A lone cysteine, set in a loop beside a proline, marks the site we are considering on a UPF0033 domain-containing protein. The rest of the site is mostly helical, mixing hydrophobic side chains with charged ones.

Here is the target: MAEQKVDVKGETCPVPLVEARKALRKAAPGDIVEIEGTHPASKKEIPMAVEALGLELVDIQEKNGVWTIKIRK

Our starting binder is this nanobody: QVQLQESGGGLVQPGGSLRLSCAASGSISGIVVMGWYRQAPGKQREPVAISHASGSADYAEPVKGRFTISRDNAQNKVYLQMNSLKPEDTAVYYCWLYDILRDEESWGQGTQVTVSS

Structure prediction before any mutation:
Amino acid sequence: MAEQKVDVKGETCPVPLVEARKALRKAAPGDIVEIEGTHPASKKEIPMAVEALGLELVDIQEKNGVWTIKIRK
Amino acid sequence: QVQLQESGGGLVQPGGSLRLSCAASGSISGIVVMGWYRQAPGKQREPVAISHASGSADYAEPVKGRFTISRDNAQNKVYLQMNSLKPEDTAVYYCWLYDILRDEESWGQGTQVTVSS
Repeated sequence: MAEQKVDVKGETCPVPLVEARKALRKAAPGDIVEIEGTHPASKKEIPMAVEALGLELVDIQEKNGVWTIKIRK
Repeated sequence: QVQLQESGGGLVQPGGSLRLSCAASGSISGIVVMGWYRQAPGKQREPVAISHASGSADYAEPVKGRFTISRDNAQNKVYLQMNSLKPEDTAVYYCWLYDILRDEESWGQGTQVTVSS
């Protein structure tokens, strides 16, 4: 099981979503992709993409305006 | 494949208003992000307003309070209401769509907006 980290803090649409999709495209089945960002709309939109793709949303957290989303491919 | 067609651009005086329309056709999934970018002469293309799949909208700081994005999901159209236009809003405005399920980005041909006395 491999794990990738994607830092999109300070980025706004469409960068967080595009970078998340890039990482998920490169990941092997069973890999973990962790995305860290600050854009509120992307915090909502990335989980929608995860669900629509049939992937597992492992964890979603936020502290001090920085959110982290962990996805299993 | 999605095709985007903009309309509604033109010449307007400072303080005026324009409404841009963009029609999307082709194979579109049920989950898309749509919006507007612009490119002024000698500058990079920049986002103006984004209508997220969640229903929320984001605006670039220079246009907040003056521009409003909306969309008609039944007709696959997105609109940009541009009020209190300034000369610095002069640019080619591009419709943009990102199909989340297909991981596909589409661009329109652009419509010119000129704000001048």

Numbering runs sequentially along each chain, with no antibody scheme. Every structure and every change in binding is computed, not measured.

At the start, the binder's CDR2 loop meets target C13, H39, A41 and E45, while CDR3 covers target P14, L17, R21, R25, A49 and A52. Each step alters the best design so far, which we call the baseline.

Should we consider the V33H variant a downgrade from the starting baseline?

Prediction: Yes, a downgrade. The binder's V33, in CDR1, only grazes target C13, L17 and E45. With histidine there, the binder cannot be placed reliably, so we have no new contacts to read. Perhaps a rigid, polar ring suits this partly hydrophobic spot poorly. Valine stays.

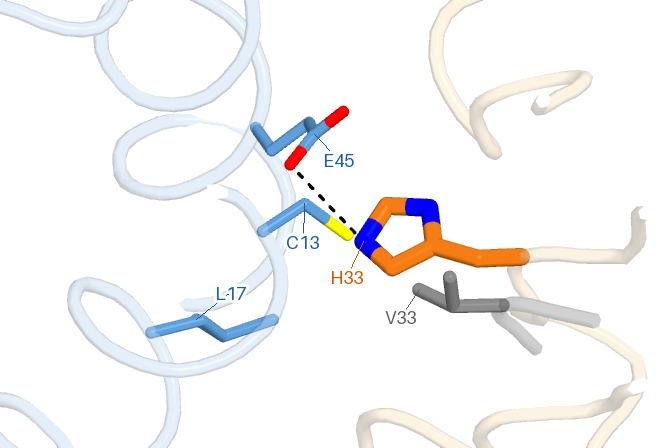
V33H is shown with the old side chain in gray, the new one in orange, and target C13, L17 and E45 in blue. The close-ups each come from a single predicted structure, whose polar contacts are dashed; a bond that most other predictions lack is treated as absent in the text.

Are I31L, V33I and A57T, taken together, harmful or helpful to the complex?

Prediction: Helpful, by a wide margin. In CDR1, I31 hardly reaches target A52, whereas L31 rests against target M48 and A49. The binder's I33, one carbon larger than valine, turns glancing contact with target C13 and E45 into real packing. Binder position 57 has no lasting contact before or after, while S54 now leans on target K44. Better hydrophobic fit in CDR1 is a plausible reason, but we cannot credit any one substitution. All three enter the baseline.

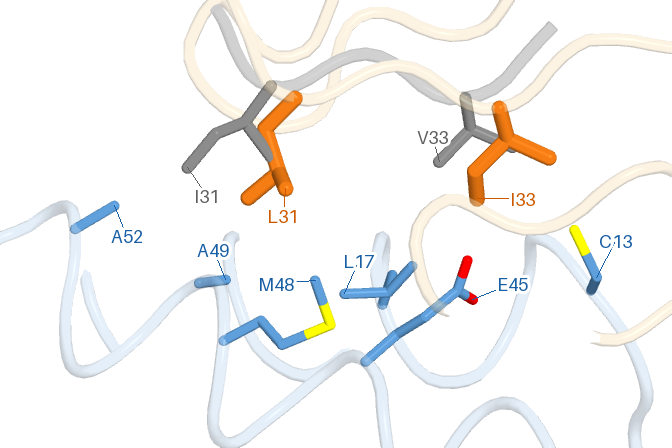
V33I and I31L appear with target C13, L17, E45, M48, A49 and A52.

What does L101D do to the modelled strength of the complex?

Prediction: Weakens it greatly. The binder's L101, in CDR3, lies against target A52 and makes a backbone hydrogen bond to target R21. The aspartate variant yields no trustworthy placement. A likely difficulty is that a carboxylate must give up water to sit against a nonpolar surface, and gains little in return. We keep leucine.

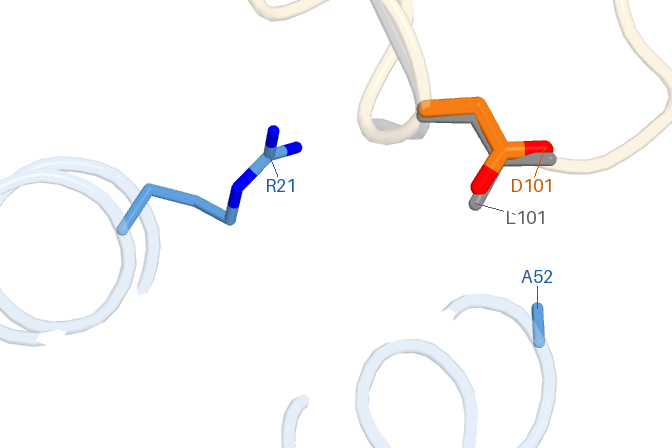
L101D is laid onto the earlier design's pose, beside target R21 and A52.

Does D58E favour binding or disfavour it?

Prediction: Favours it. The binder's D58, in CDR2, hydrogen-bonds to target H39. Glutamate keeps that bond and also packs against the histidine. The charge is unchanged, so the benefit probably comes from the extra methylene, which offers more reach and more surface. E58 joins the baseline.

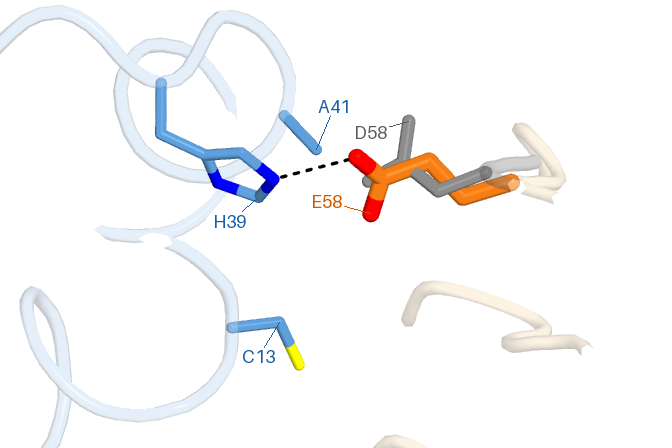
D58E appears with target C13, H39 and A41.

What would you expect A53N, W96F and D103E together to do to the strength of binding, if anything?

Prediction: Probably weaken it. In CDR2, N53 keeps alanine's backbone hydrogen bond to target E45 but loses its packing there. In CDR3, W96 covers target C13 and P14, while the smaller F96 covers only P14. Meanwhile, binder E103 retains the salt bridge to target R25 and adds one to R21, which binder I100 now also presses against. The lost packing may outweigh these gains, though this step cannot separate the three effects. The baseline stands.

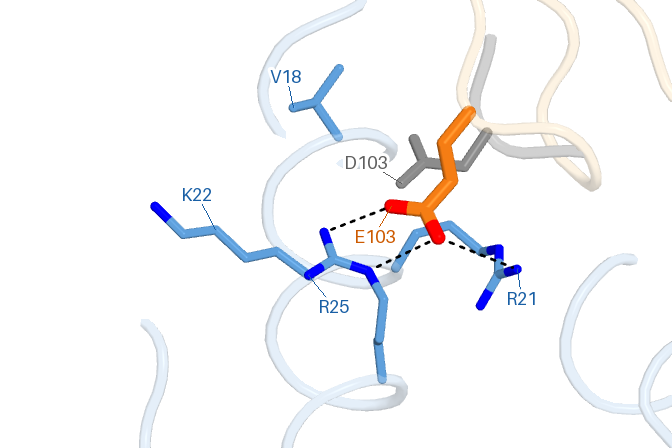
D103E appears with target V18, R21, K22 and R25.

Take L101D on the present baseline, which carries E58. Which word fits its expected binding, stronger or weaker?

Prediction: Much weaker. Here leucine contacts target A52 and L53 and has its backbone bond to target R21. Aspartate merely brushes R21 and A52. Elsewhere, binder L31 loses target A49, while binder I100 picks it up and Y98 gains target L17. These shifts apparently cannot make up for replacing a hydrophobic contact with a charge. Leucine remains.

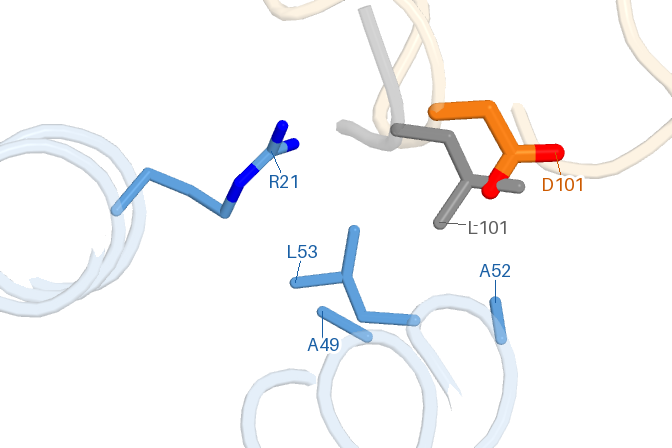
L101D appears with target R21, A49, A52 and L53.

Would you call the I33Y variant a downgrade from the baseline?

Prediction: Yes, a severe one. Isoleucine sits against target C13 and E45. Tyrosine keeps both, reaches target P14 and L17, and hydrogen-bonds to E45. But look at the binder's CDR2: A53 loses both its backbone bond and its packing with E45, and H52 loses target A41, although S54 now engages E45 and I50 meets C13. The large ring seems to win its contacts by displacing its neighbours. With histidine also faring poorly, this position appears to prefer an aliphatic side chain. We keep I33.

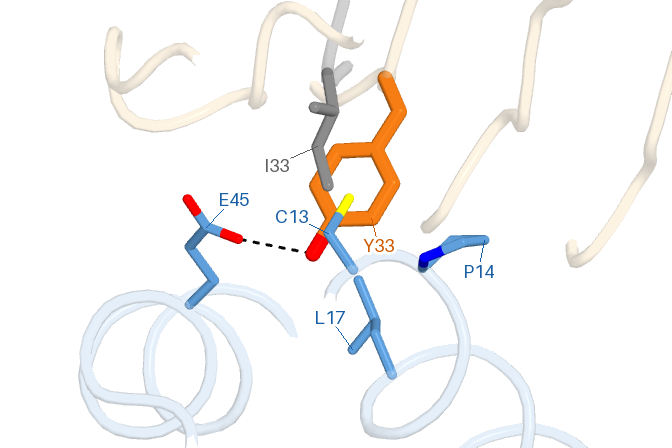
I33Y appears with target C13, P14, L17 and E45.

Is A53H helpful or harmful to the complex with the target?

Prediction: Harmful. The backbone hydrogen bond to target E45 survives, but histidine lies against target M48 instead of E45, and binder Y98 gains target L17. Asparagine at this position also gives up the E45 packing, which suggests that a small nonpolar group fits where these larger, polar ones do not. Alanine stays.

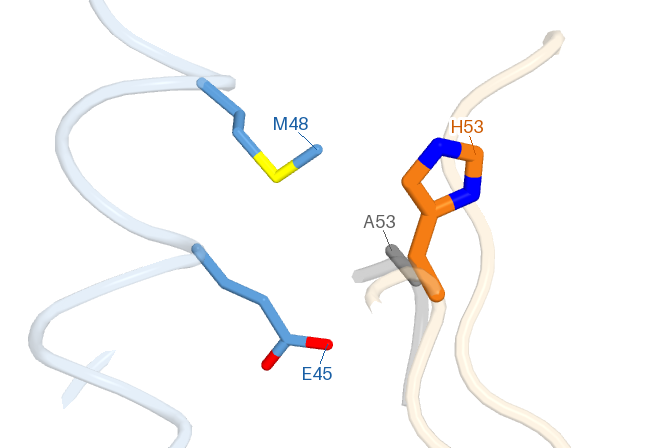
A53H appears with target E45 and M48.

What does I100T do to the computed strength of the complex?

Prediction: Weakens it. The binder's I100, in CDR3, touches target L17 and E45 and makes a backbone hydrogen bond to target R21. Threonine keeps L17 and the bond but no longer reaches E45, and binder Y98 trades target P14 for L17. Threonine is branched like isoleucine, but being shorter and more polar, it probably fills this space less well. We retain I100.

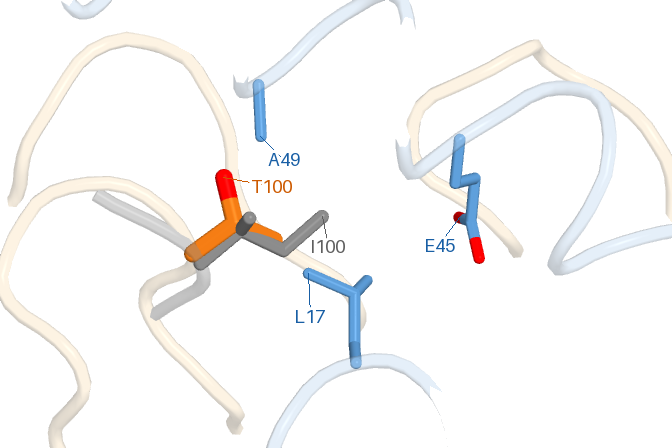
I100T appears with target L17, E45 and A49.

Is binding favoured or disfavoured by A53P?

Prediction: Neither, it seems. Proline has no amide hydrogen to donate, and the backbone bond to target E45 disappears. Its ring still nestles against E45, however, and binder L101 gains target A49. Compare histidine, which keeps the bond, loses that packing and does worse. Compact nonpolar contact may matter more here than the bond. With no gain, the baseline keeps alanine.

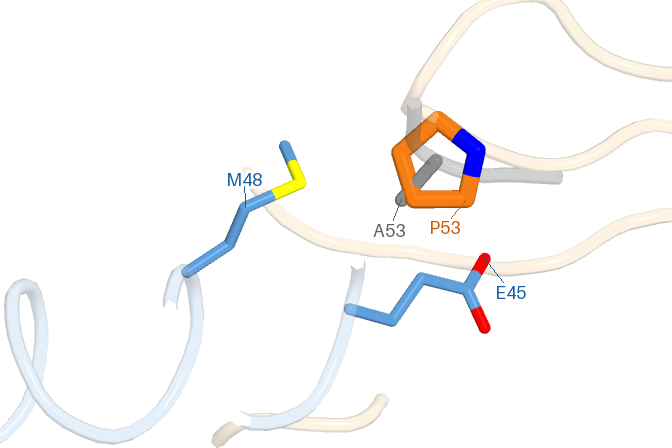
A53P appears with target E45 and M48.

What, if anything, would you expect D103E alone to do to the strength of binding?

Prediction: Probably strengthen it. The binder's D103 lies against target R21 but forms a salt bridge only with target R25. Glutamate keeps those contacts and bridges to both arginines, presumably through its longer reach. The earlier triple substitution therefore probably suffers from A53N, W96F or the combination. E103 enters the baseline.

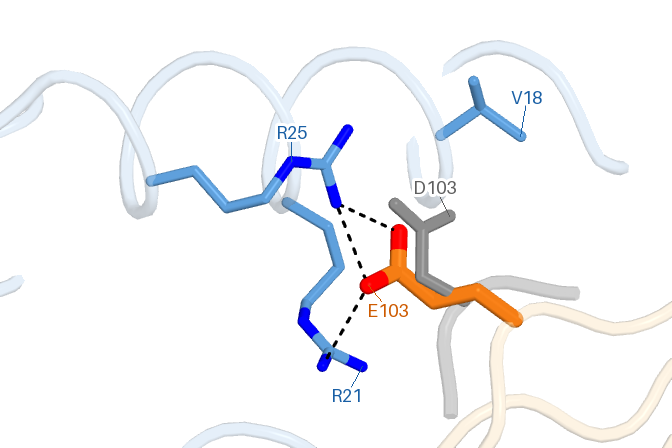
D103E appears with target V18, R21 and R25.

Pick the word for the H52W variant's modelled binding: stronger or weaker?

Prediction: Far weaker. The binder's H52, in CDR2, fits among target C13, A41 and E45 and hydrogen-bonds to E45. Tryptophan touches all of these, plus target H39, but lacks the bond. Binder I33 and A53 also stop packing against E45, and S54 leaves target K44 to hydrogen-bond with E45. As with I33Y, extra bulk seems to upset the arrangement around this glutamate. Histidine stays.

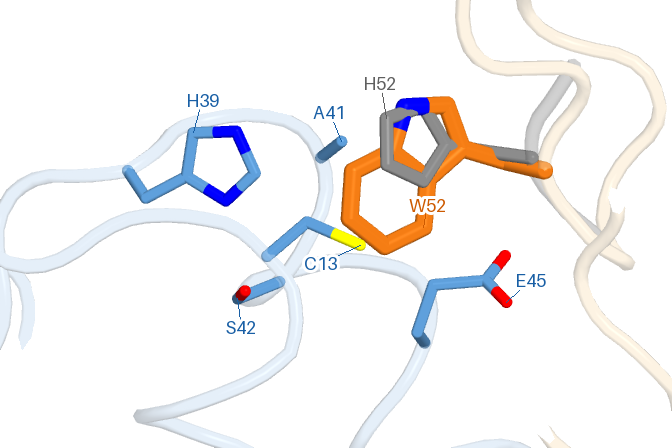
H52W appears with target C13, H39, A41, S42 and E45.

Should the E103G variant count as a downgrade from the baseline?

Prediction: Yes, a large one. Glycine has no side chain, so the packing and salt bridges go, leaving only faint contact with target R21 and R25. Binder Y98 also loses target P14. The arginine pair appears to need an acidic partner, and added flexibility in CDR3 may compound the loss. We keep glutamate.

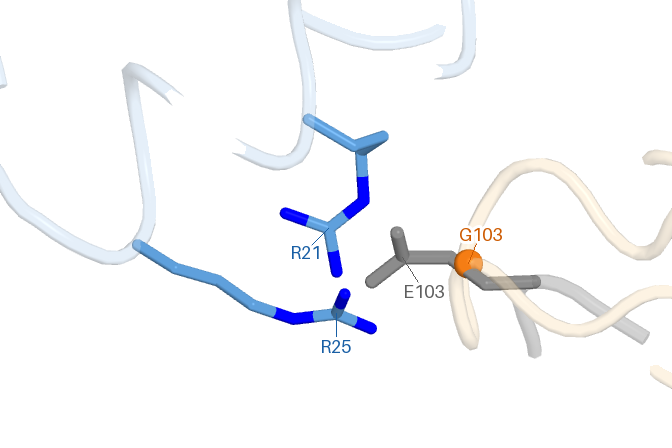
E103G appears with target R21 and R25.

Do I33V, S54G and E58D together harm the complex or help it?

Prediction: They harm it. Valine gives up isoleucine's packing and only skims target C13, L17 and E45. Glycine replaces serine's packing against target K44 with a backbone hydrogen bond. Aspartate still bonds to target H39 but no longer rests against it. Binder I100 gains packing with target R21. The result agrees with the earlier benefit of D58E, but we cannot apportion the loss. None is carried forward.

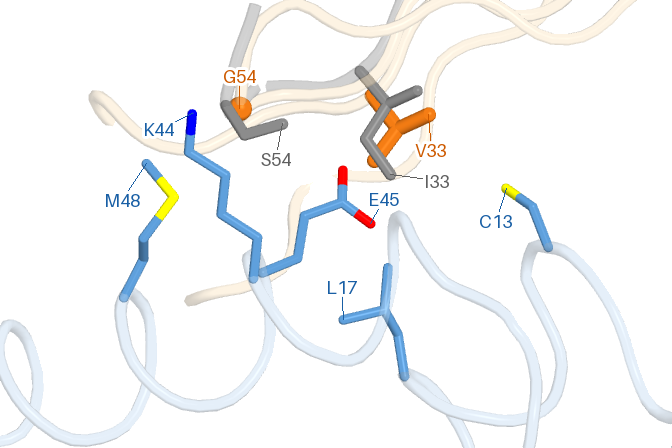
I33V and S54G appear with target C13, L17, K44, E45 and M48.

What does S54H do to the expected strength of the complex?

Prediction: Weakens it. Serine, in CDR2, leans only on target K44, while histidine spreads over target A41, K44, E45 and M48. The contacts do not explain this result, though burying a polar ring without a new hydrogen bond could be costly. Serine remains.

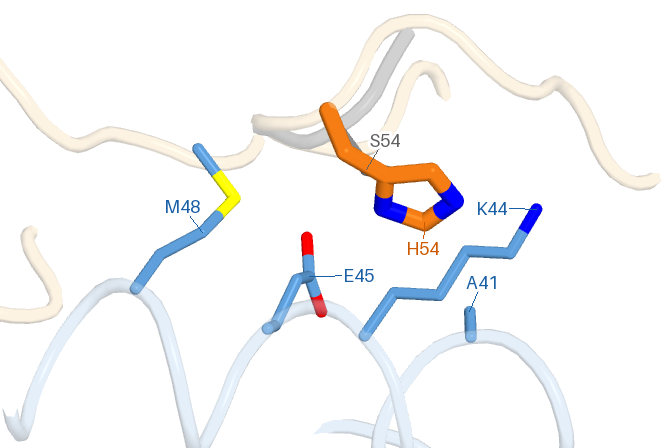
S54H appears with target A41, K44, E45 and M48.

Does L101W favour binding or disfavour it?

Prediction: Disfavours it. Tryptophan covers target A52 and L53, as leucine does, but the backbone bond to target R21 is lost, and binder L31 comes away from target A49. The penalty is smaller than with aspartate, suggesting that this position needs hydrophobicity first and moderate size second. We keep leucine.

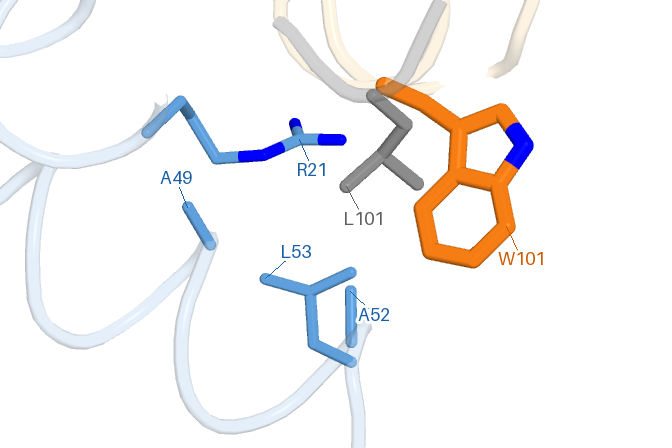
L101W appears with target R21, A49, A52 and L53.

The best design overall carries I31L, V33I, A57T, D58E and D103E. It is predicted to bind far better than the start, and its interface is modelled with confidence.

Here is its sequence: QVQLQESGGGLVQPGGSLRLSCAASGSISGLVIMGWYRQAPGKQREPVAISHASGSTEYAEPVKGRFTISRDNAQNKVYLQMNSLKPEDTAVYYCWLYDILREEESWGQGTQVTVSS

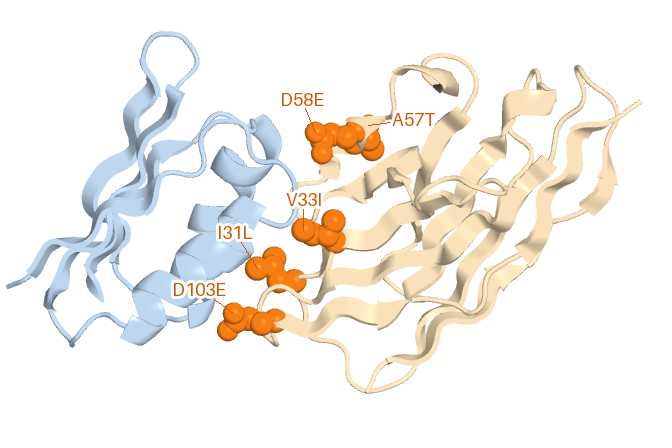
The whole final complex is shown with the target in pale blue, the binder in pale orange, and the side chains that differ from the start as orange spheres.

So what does this target want from a binder? The predictions favour medium-sized aliphatic side chains at several points: binder I100 on target L17, binder L101 on target A52 and L53, and, with credit shared, binder L31 on target M48 and A49 and binder I33 on target C13 and E45. The binder's aromatic W96 and Y98 cover the region of target P14, though neither is tested alone.

Around target E45, they favour a closely fitted CDR2, with a hydrogen-bonding histidine at 52, compact alanine or proline at 53, and a small serine at 54. At binder positions 58 and 103, they favour glutamate over aspartate, facing target H39 and the R21 and R25 pair respectively.

They disfavour a negative charge at binder position 101, a shorter polar residue at 100, removal of the acid at 103, and larger aromatic rings at 33, 52, 53, 54 and 101. Several of those rings touch more of the target and still fare worse, so judge each new contact alongside what its neighbours lose.